Interviewer: The target is the mannitol-specific phosphotransferase enzyme IIA component from Bacillota.
Target sequence: MKNILPIENIFLNLPVMQKEEAIYTAAEVLRKGGYVTEAYYEAMLLKEKECETYIGNGVAIPHGISHSEQEILHSGIAVLQFRTPIDYHGNAVHLVIGIAGKQQEHIAMLSQIACVLQDRENVQKIVECRSRHALAAMLHASVQEGSV
Starting binder, a nanobody numbered sequentially along the chain: QVQLQESGGGLVAAGGSLRLSCAASGNLSNIRSIGWYRQAPGKERELVASIIHGGYTWYADSVKGRFTISRDNAKNTVYLAMASLKPEDTAVYYCAARDIERILENGGDDDPYDYWGQGTQVTVSS

A model of the two together, with the target as the first chain:
């Protein structure tokens, strides 16, 4: 089973960039890791055009448009952290989390990330994090610590 | 080893037009975006327009509808067509390129704009 969020998919303190560039960067991380084909990037841009993937609290979750599952080879997540926020369709965004989920895993992955990241304190800890391992642990372990 | 060279700057009357060119050379295989920046005296450098992989473009609100960025892949040249110029557009304009592989390999702690041109002056007189 391929790891959904290896530390190689986590990038800290990226330079400010435009929304479409951030989406492309997330898609390229997933492609280089063997999670998606090259065409998944266009599917993510089409989804963003269809509806925004901003979910509040400085977090966006770009993912592919419906009917793009053929471009997903393995379920995976890419995390891009911006300590200086980027403009994401008029919203200040610190975390861009690219998601590729095979159909049944897709809803679970989105729900898990949304649950963790509705808590502003969890977002703040992740935005200030300087260790990829610590960031990965916070995303995995934060569901277990959601009562905090 | 990417080199960027701007041209096309100059003096123009308000309401006029200019087209800036950014000729890129060297190993361009990892260049995913090219942007035009400007810096007015005493101000910080600001991004005014960019073009990324797939041809997608972005414009700062201050130039939207007046400036157009485009790319000629055969010539490895990016253009900034500037119309309806205003005195507040007066600045040195810089072309800059981002190398995605360096950002991904180094974890994002490097200078985000790996390559810069020398700049070209645009002066808009009233």
């Amino acid at each position: 089973m391929k790891n959904i969020l290896p530390i190689e998919n986590i990038f800290l303190n990226l330079p400010v960039m435009q929304k479409e560039e951030a989406i492309y960067t997330a898609a390229e991380v997933l492609r280089k890791g063997g999670y998606v084909t090259e065409a998944y990037y266009e599917a993510m841009l089409l989804k963003e055009k269809e509806c925004e993937t901003y979910i509040g609290n400085g977090v966006a979750i770009p993912h592919g448009i419906s009917h793009s599952e053929q471009e997903i080879l393995h379920s995976g997540i890419a995390v891009l952290q911006f300590r200086t926020p980027i403009d994401y369709h008029g919203n200040a965004v610190h975390l861009v989390i690219g998601i590729a989920g095979k159909q049944q895993e897709h809803i679970a992955m989105l729900s898990q990330i949304a649950c963790v990241l509705q808590d502003r304190e969890n977002v703040q800890k992740i935005v200030e994090c300087r260790s990829r391992h610590a960031l990965a642990a916070m995303l995995h372990a934060s569901v277990q610590e959601g009562s905090v | 080893q990417v080199q960027l060279q701007e041209s096309g700057g100059g003096l123009v009357a308000a309401g006029g037009s200019l087209r800036l060119s950014c000729a890129a050379s060297g190993n361009l295989s990892n260049i995913r975006s090219i942007g035009w920046y400007r810096q007015a005296p005493g101000k910080e450098r600001e991004l005014v327009a960019s073009i990324i992989h797939g041809g997608y473009t972005w414009y700062a609100d201050s130039v939207k509808g007046r400036f157009t960025i485009s790319r000629d892949n055969a010539k490895n040249t990016v253009y900034l067509a500037m119309a309806s110029l205003k005195p507040e557009d007066t600045a040195v304009y810089y072309c800059a390129a981002r190398d995605i592989e360096r950002i991904l390999e180094n974890g994002g702690d490097d200078d985000p704009y790996d390559y810069w041109g020398q700049g070209t002056q645009v002066t808009v007189s009233s």
Every structure and binding effect discussed here comes from computation; none has been measured.

Interviewer: The first trial is S50F, in CDR2. What happens when that small polar side chain becomes a large aromatic one?

Designer: The edit is expected to give a weaker binder than the parent, so S50 stays. The model can't place either version on the target with any confidence, so there are no reliable contacts to explain the drop.

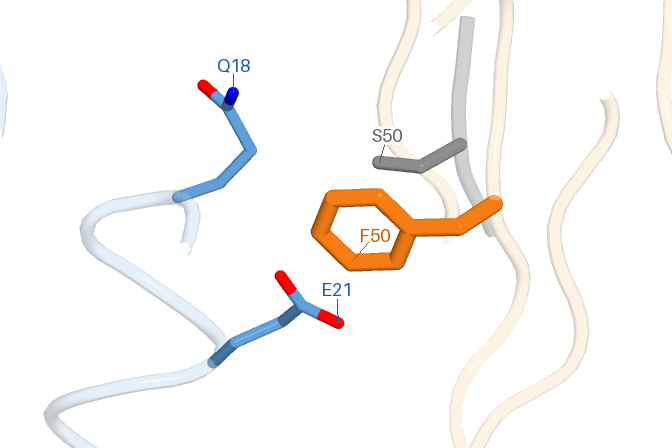
Binder edit S50F near the target's Q18 and E21, with the old side chain gray, the new one orange and the target blue. Only one of the repeated predictions is pictured each time, with dashes for its possible hydrogen bonds; some don't hold up in repeat predictions, and the text doesn't count them.

Interviewer: The second trial joins two CDR3 edits, R98N + G108I. One removes a positive charge, and the other puts a bulky side chain where there was none. How does the pair do?

Designer: It ranks lower in the predictions, and both edits are dropped. The placement is again uncertain before and after. The contacts can't say why, and the trial can't say which edit does the harm.

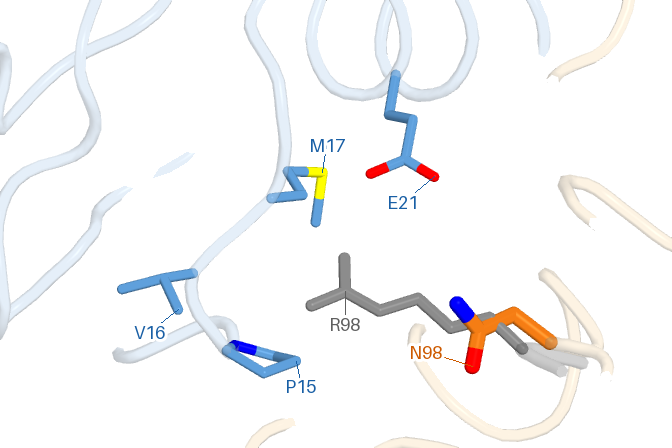
Binder edit R98N near the target's P15, V16, M17 and E21.

Interviewer: Trial three is Y56K, back in CDR2, swapping an aromatic ring for a flexible, positively charged chain. Does it help?

Designer: No, the lysine version is predicted to bind less well than the parent, which keeps Y56. With neither complex confidently modelled, any reason would be a guess.

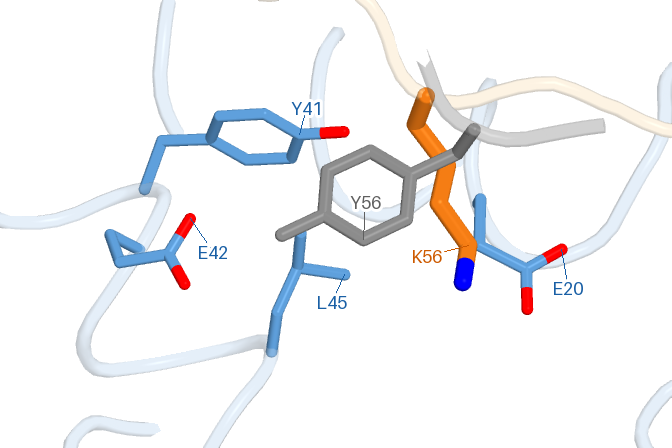
Binder edit Y56K near the target's E20, Y41, E42 and L45.

Interviewer: Trial four is R32F + I52V. The first edit, in CDR1, trades a charged side chain for an aromatic one; the second, in CDR2, trims a greasy side chain slightly. What do the predictions say?

Designer: This pair ranks far higher, and both edits carry forward into a new parent. The model now settles on a definite placement. F32 packs against the target's E21 and Y24, and V52 against its E20 and E21. A plausible reason is that an aromatic ring at 32 suits Y24 better than a charged chain does, but the edits came together, so neither can claim the gain.

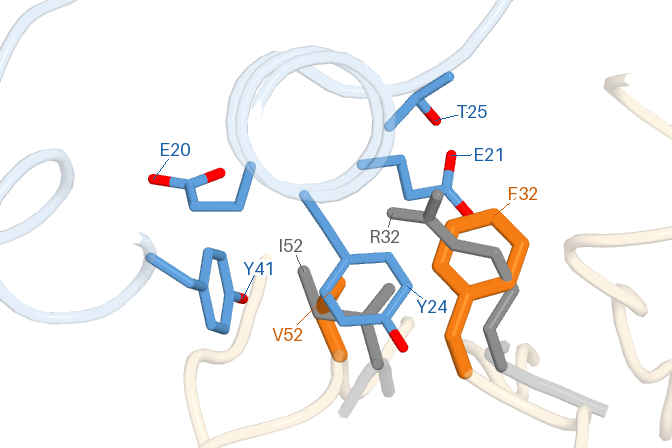
Binder edits R32F and I52V near the target's E20, E21, Y24, T25 and Y41.

Interviewer: Trial five is H53K, next door in CDR2. What does the histidine do in the parent, and what does lysine change?

Designer: K53 is expected to be a stronger binder, and it joins the parent. H53 packs on the target's Y24 and Y41, and its backbone hydrogen-bonds to Y41. Lysine keeps the backbone bond and the Y24 packing but loses the packing on Y41. On contacts alone that looks like a small loss, so they don't explain the improvement.

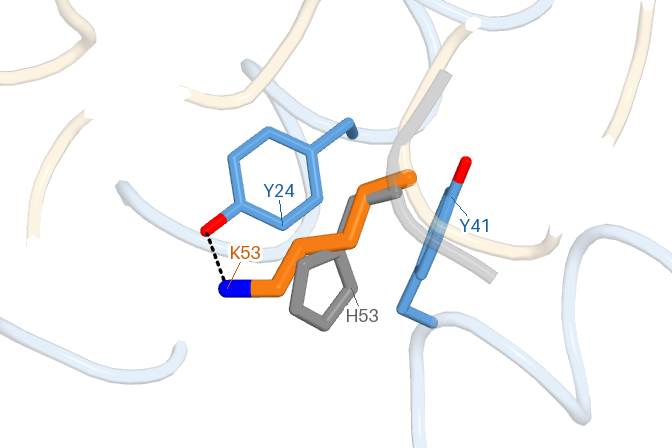
Binder edit H53K near the target's Y24 and Y41.

Interviewer: Trial six is G54N + I100E: a side chain added in CDR2, and a greasy residue in CDR3 made acidic. How does that turn out?

Designer: It ranks far lower in the predictions, and the parent stands. There, I100 packs on the target's Y24, T25 and E28, while G54 has no lasting contact. With both edits, the confident placement is gone. Putting a negative charge at 100, close to the target's own E28, probably hurts, though G54N may share the blame.

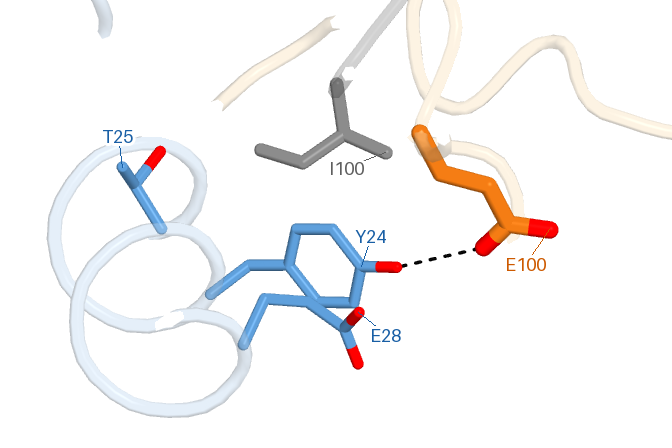
Binder edit I100E near the target's Y24, T25 and E28.

Interviewer: Trial seven is S50E + I100Y. Position 100 now gets a larger, aromatic side chain, and position 50 an acidic one. Is that any better?

Designer: The double edit is expected to be a much weaker binder than the parent, and neither change is kept. S50 makes only slight contact with the target's Q18, whereas I100 packs on Y24, T25 and E28. The model loses its confident placement here too. Tyrosine may be too large for the space isoleucine fills, but S50E clouds the reading.

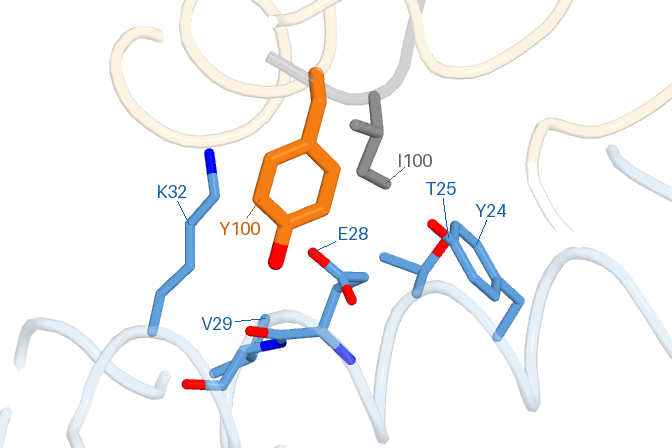
Binder edit I100Y near the target's Y24, T25, E28, V29 and K32.

Interviewer: Trial eight is Y56W + I100V: a larger aromatic in CDR2, and a slightly smaller greasy residue in CDR3. Both seem mild. Are they?

Designer: Milder, but the pair still ranks lower by prediction, so the parent is unchanged. W56 packs on the target's E20 and L45 just as Y56 does, and V100 keeps all three of isoleucine's partners. Elsewhere, the binder's R98 gains packing on E21, and its L104 swaps packing on K32 for packing on T25. Valine's smaller size may fill the space less well, but the trial can't separate the two edits.

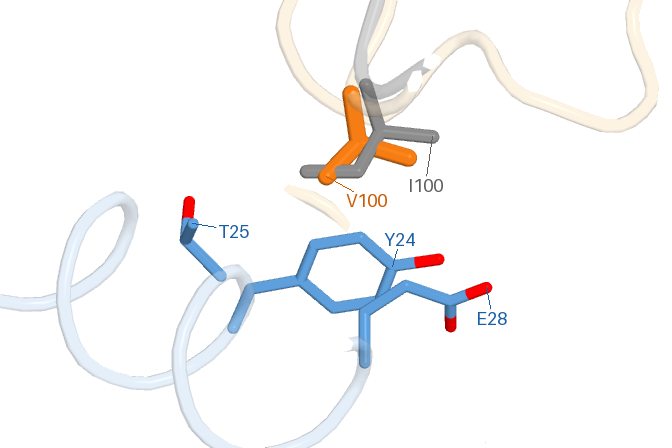
Binder edit I100V near the target's Y24, T25 and E28.

Interviewer: Trial nine is E101D, in CDR3. The charge stays and the side chain gets shorter. Does length matter?

Designer: Hardly: the two versions are predicted to bind about equally well, and the parent keeps E101. Glutamate forms a salt bridge with the target's K32, and so does aspartate. Keeping the negative charge probably accounts for the tie.

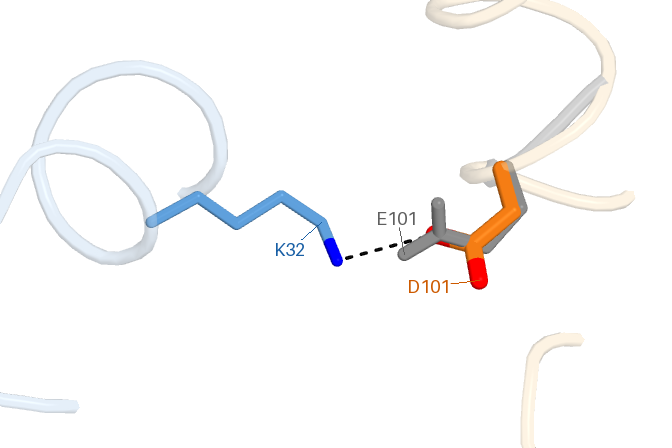
Binder edit E101D near the target's K32.

Interviewer: Trial ten is N106Y, further along CDR3. Can a big aromatic side chain find something to hold there?

Designer: Not much, and its predicted rank is level with the parent's, so N106 stays. Asparagine has no lasting contact with the target. Tyrosine only grazes the target's L12 and N13, which fits the lack of change.

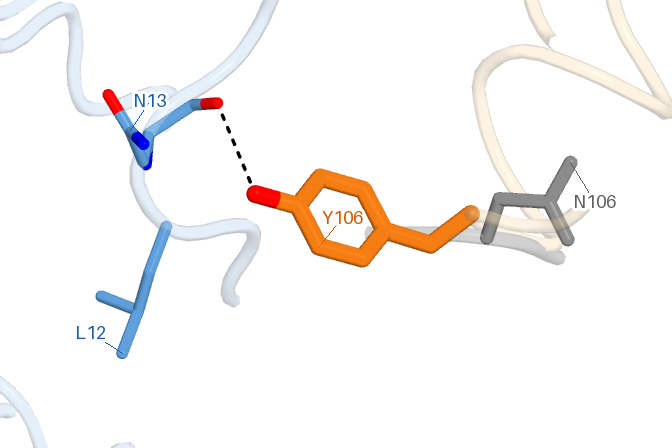
Binder edit N106Y near the target's L12 and N13.

Interviewer: Trial eleven is F32W, in CDR1: one aromatic for a larger one. What happens?

Designer: Tryptophan is expected to be a far weaker binder, and F32 remains. Yet both side chains pack on the same target residues, E21 and Y24, so the list of contacts doesn't reveal the problem. The likeliest reason is size, with the bulkier ring fitting less well in the same place.

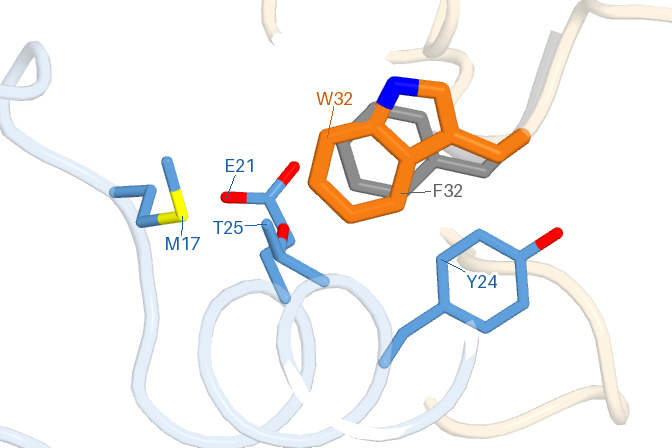
Binder edit F32W near the target's M17, E21, Y24 and T25.

Interviewer: Trial twelve is R102L, in CDR3, replacing a positive charge with a greasy side chain. Does the target notice?

Designer: Apparently not, since the predicted ranking is about the same and the parent stays put. Neither R102 nor L102 has a lasting contact with the target, so a neutral result is unsurprising.

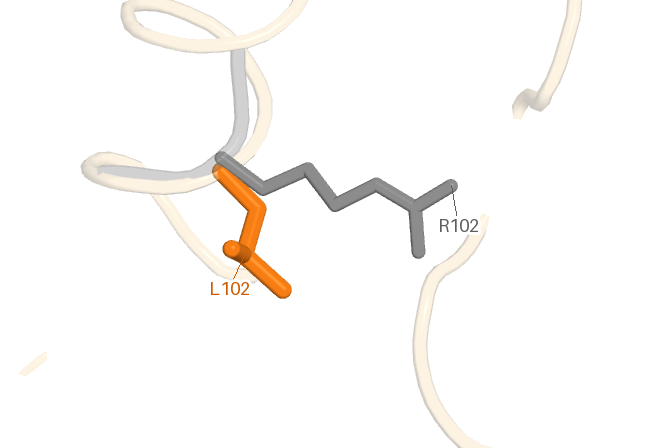
Binder edit R102L, with no target residue close enough to be drawn.

Interviewer: Trial thirteen is V52D + G107D, which puts an acidic side chain in CDR2 and another in CDR3. How does it compare?

Designer: It falls far below the parent in the predictions, and both edits are dropped. V52 packs on the target's E20 and E21, while G107 lightly touches L12, N13 and L14. With two aspartates the confident placement disappears. Negative charge beside two glutamates is a likely cause, although G107D could contribute.

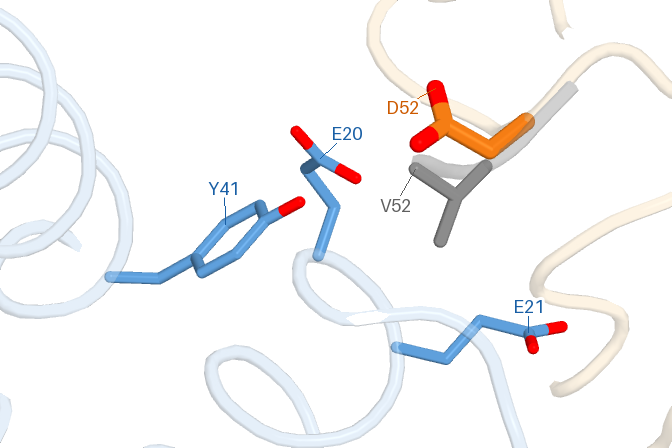
Binder edit V52D near the target's E20, E21 and Y41.

Interviewer: Trial fourteen is F32N, so position 32 becomes small and polar. Can hydrogen bonding replace the ring?

Designer: Not according to the model, which expects a far weaker binder; F32 stays. N32 does gain a hydrogen bond to the target's E21 and still packs on E21 and Y24. But other binder residues lose packing: S33 on E21, V52 on E20 and L104 on K32. R98 gains some on E21. The new bond probably doesn't make up for the lost aromatic surface.

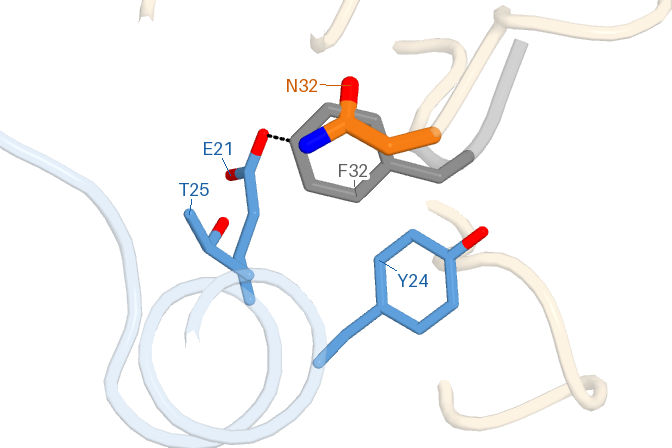
Binder edit F32N near the target's E21, Y24 and T25.

Interviewer: Trial fifteen is E101L, which swaps the acidic side chain for a greasy one of similar size. What follows?

Designer: Leucine ranks lower in the predictions, and E101 is retained. The salt bridge to the target's K32 gives way to a faint touch on the same residue. Losing the charge is the likely reason.

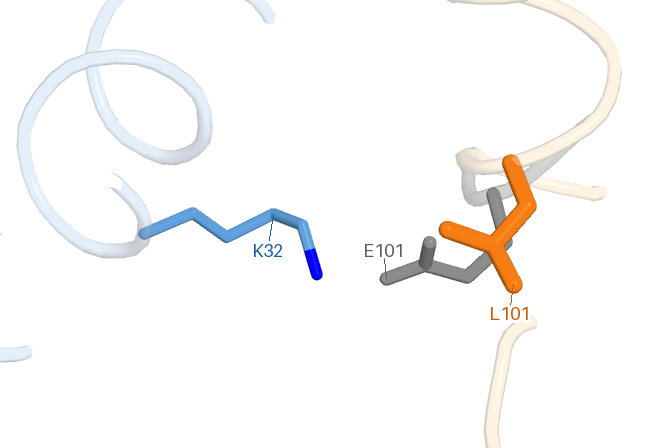
Binder edit E101L near the target's K32.

Interviewer: Trial sixteen is E101P, at the same position but with a rigid residue. How does proline do?

Designer: Far worse than the parent, by prediction, so glutamate holds its place. P101 has no lasting contact with the target, and the salt bridge to K32 is gone. The changes spread: V52 loses its packing on E21, and K53 loses both its packing on Y24 and its backbone bond to Y41. F32 picks up packing on E20 and Y41, and S50 a hydrogen bond to Q18. Proline's rigidity may disturb the loop on top of the lost charge.

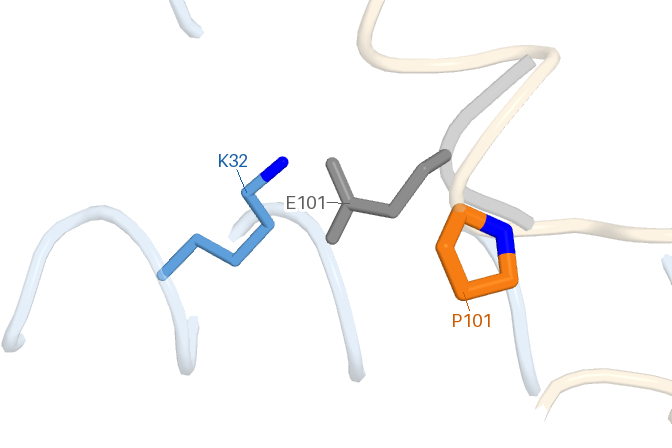
Binder edit E101P near the target's K32.

Interviewer: Trial seventeen is D114H, near the end of CDR3, replacing an acidic side chain with a histidine. What does it do?

Designer: It is expected to be a stronger binder, and H114 enters the parent. Neither D114 nor H114 has a lasting contact with the target, so the contacts leave the gain unexplained.

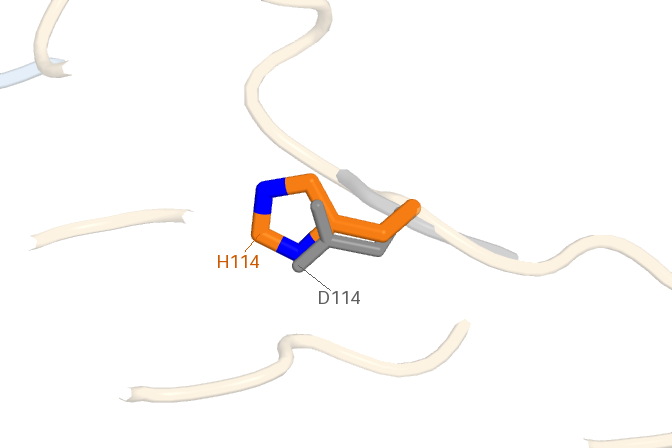
Binder edit D114H, with no target residue close enough to be drawn.

Interviewer: Which design comes out on top?

Designer: The one carrying R32F, I52V, H53K and D114H, predicted to rank far above the start.
Best design: QVQLQESGGGLVAAGGSLRLSCAASGNLSNIFSIGWYRQAPGKERELVASIVKGGYTWYADSVKGRFTISRDNAKNTVYLAMASLKPEDTAVYYCAARDIERILENGGDDDPYHYWGQGTQVTVSS

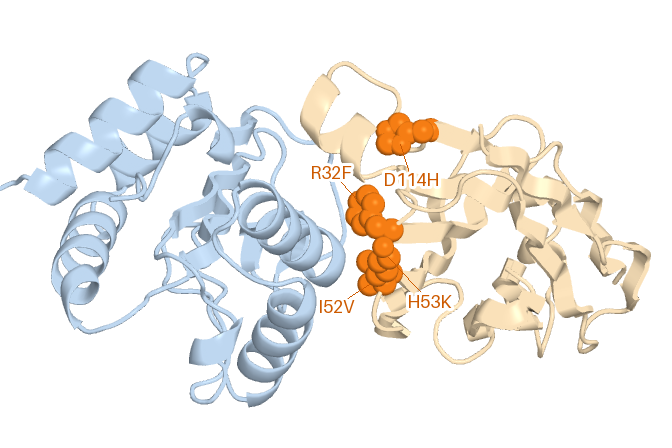
The whole complex, with the target pale blue, the binder pale orange and the side chains that differ from the start shown as orange spheres.

Interviewer: So what does this target want from a binder?

Designer: The predictions favor a greasy, well-fitted center with charges matched around it. At 32, they favor phenylalanine against the target's E21 and Y24; tryptophan and asparagine both fall far behind. At 100, isoleucine packs on Y24, T25 and E28, and glutamate, tyrosine and valine all rank lower, though each arrived with another edit. Valine at 52 suits E20 and E21, and aspartate there looks unwise, with the same caution.

Charge matters at the edges. Position 101 needs an acidic side chain for the target's K32: aspartate matches glutamate, while leucine and proline don't. R98 pairs with E21 and also hydrogen-bonds to the backbone of V16, so a positive charge looks worth keeping, though its only trial was a joint one. Lysine is favored at 53, for reasons the contacts don't show.

Around these, Y56 packs on E20 and L45, W58 packs on and hydrogen-bonds to Q18, and L104 packs on F11, V29 and K32. Positions 102 and 106 tolerate the changes tried. What to avoid is added negative charge facing the target's glutamates, and bulk or rigidity where the fit is already close.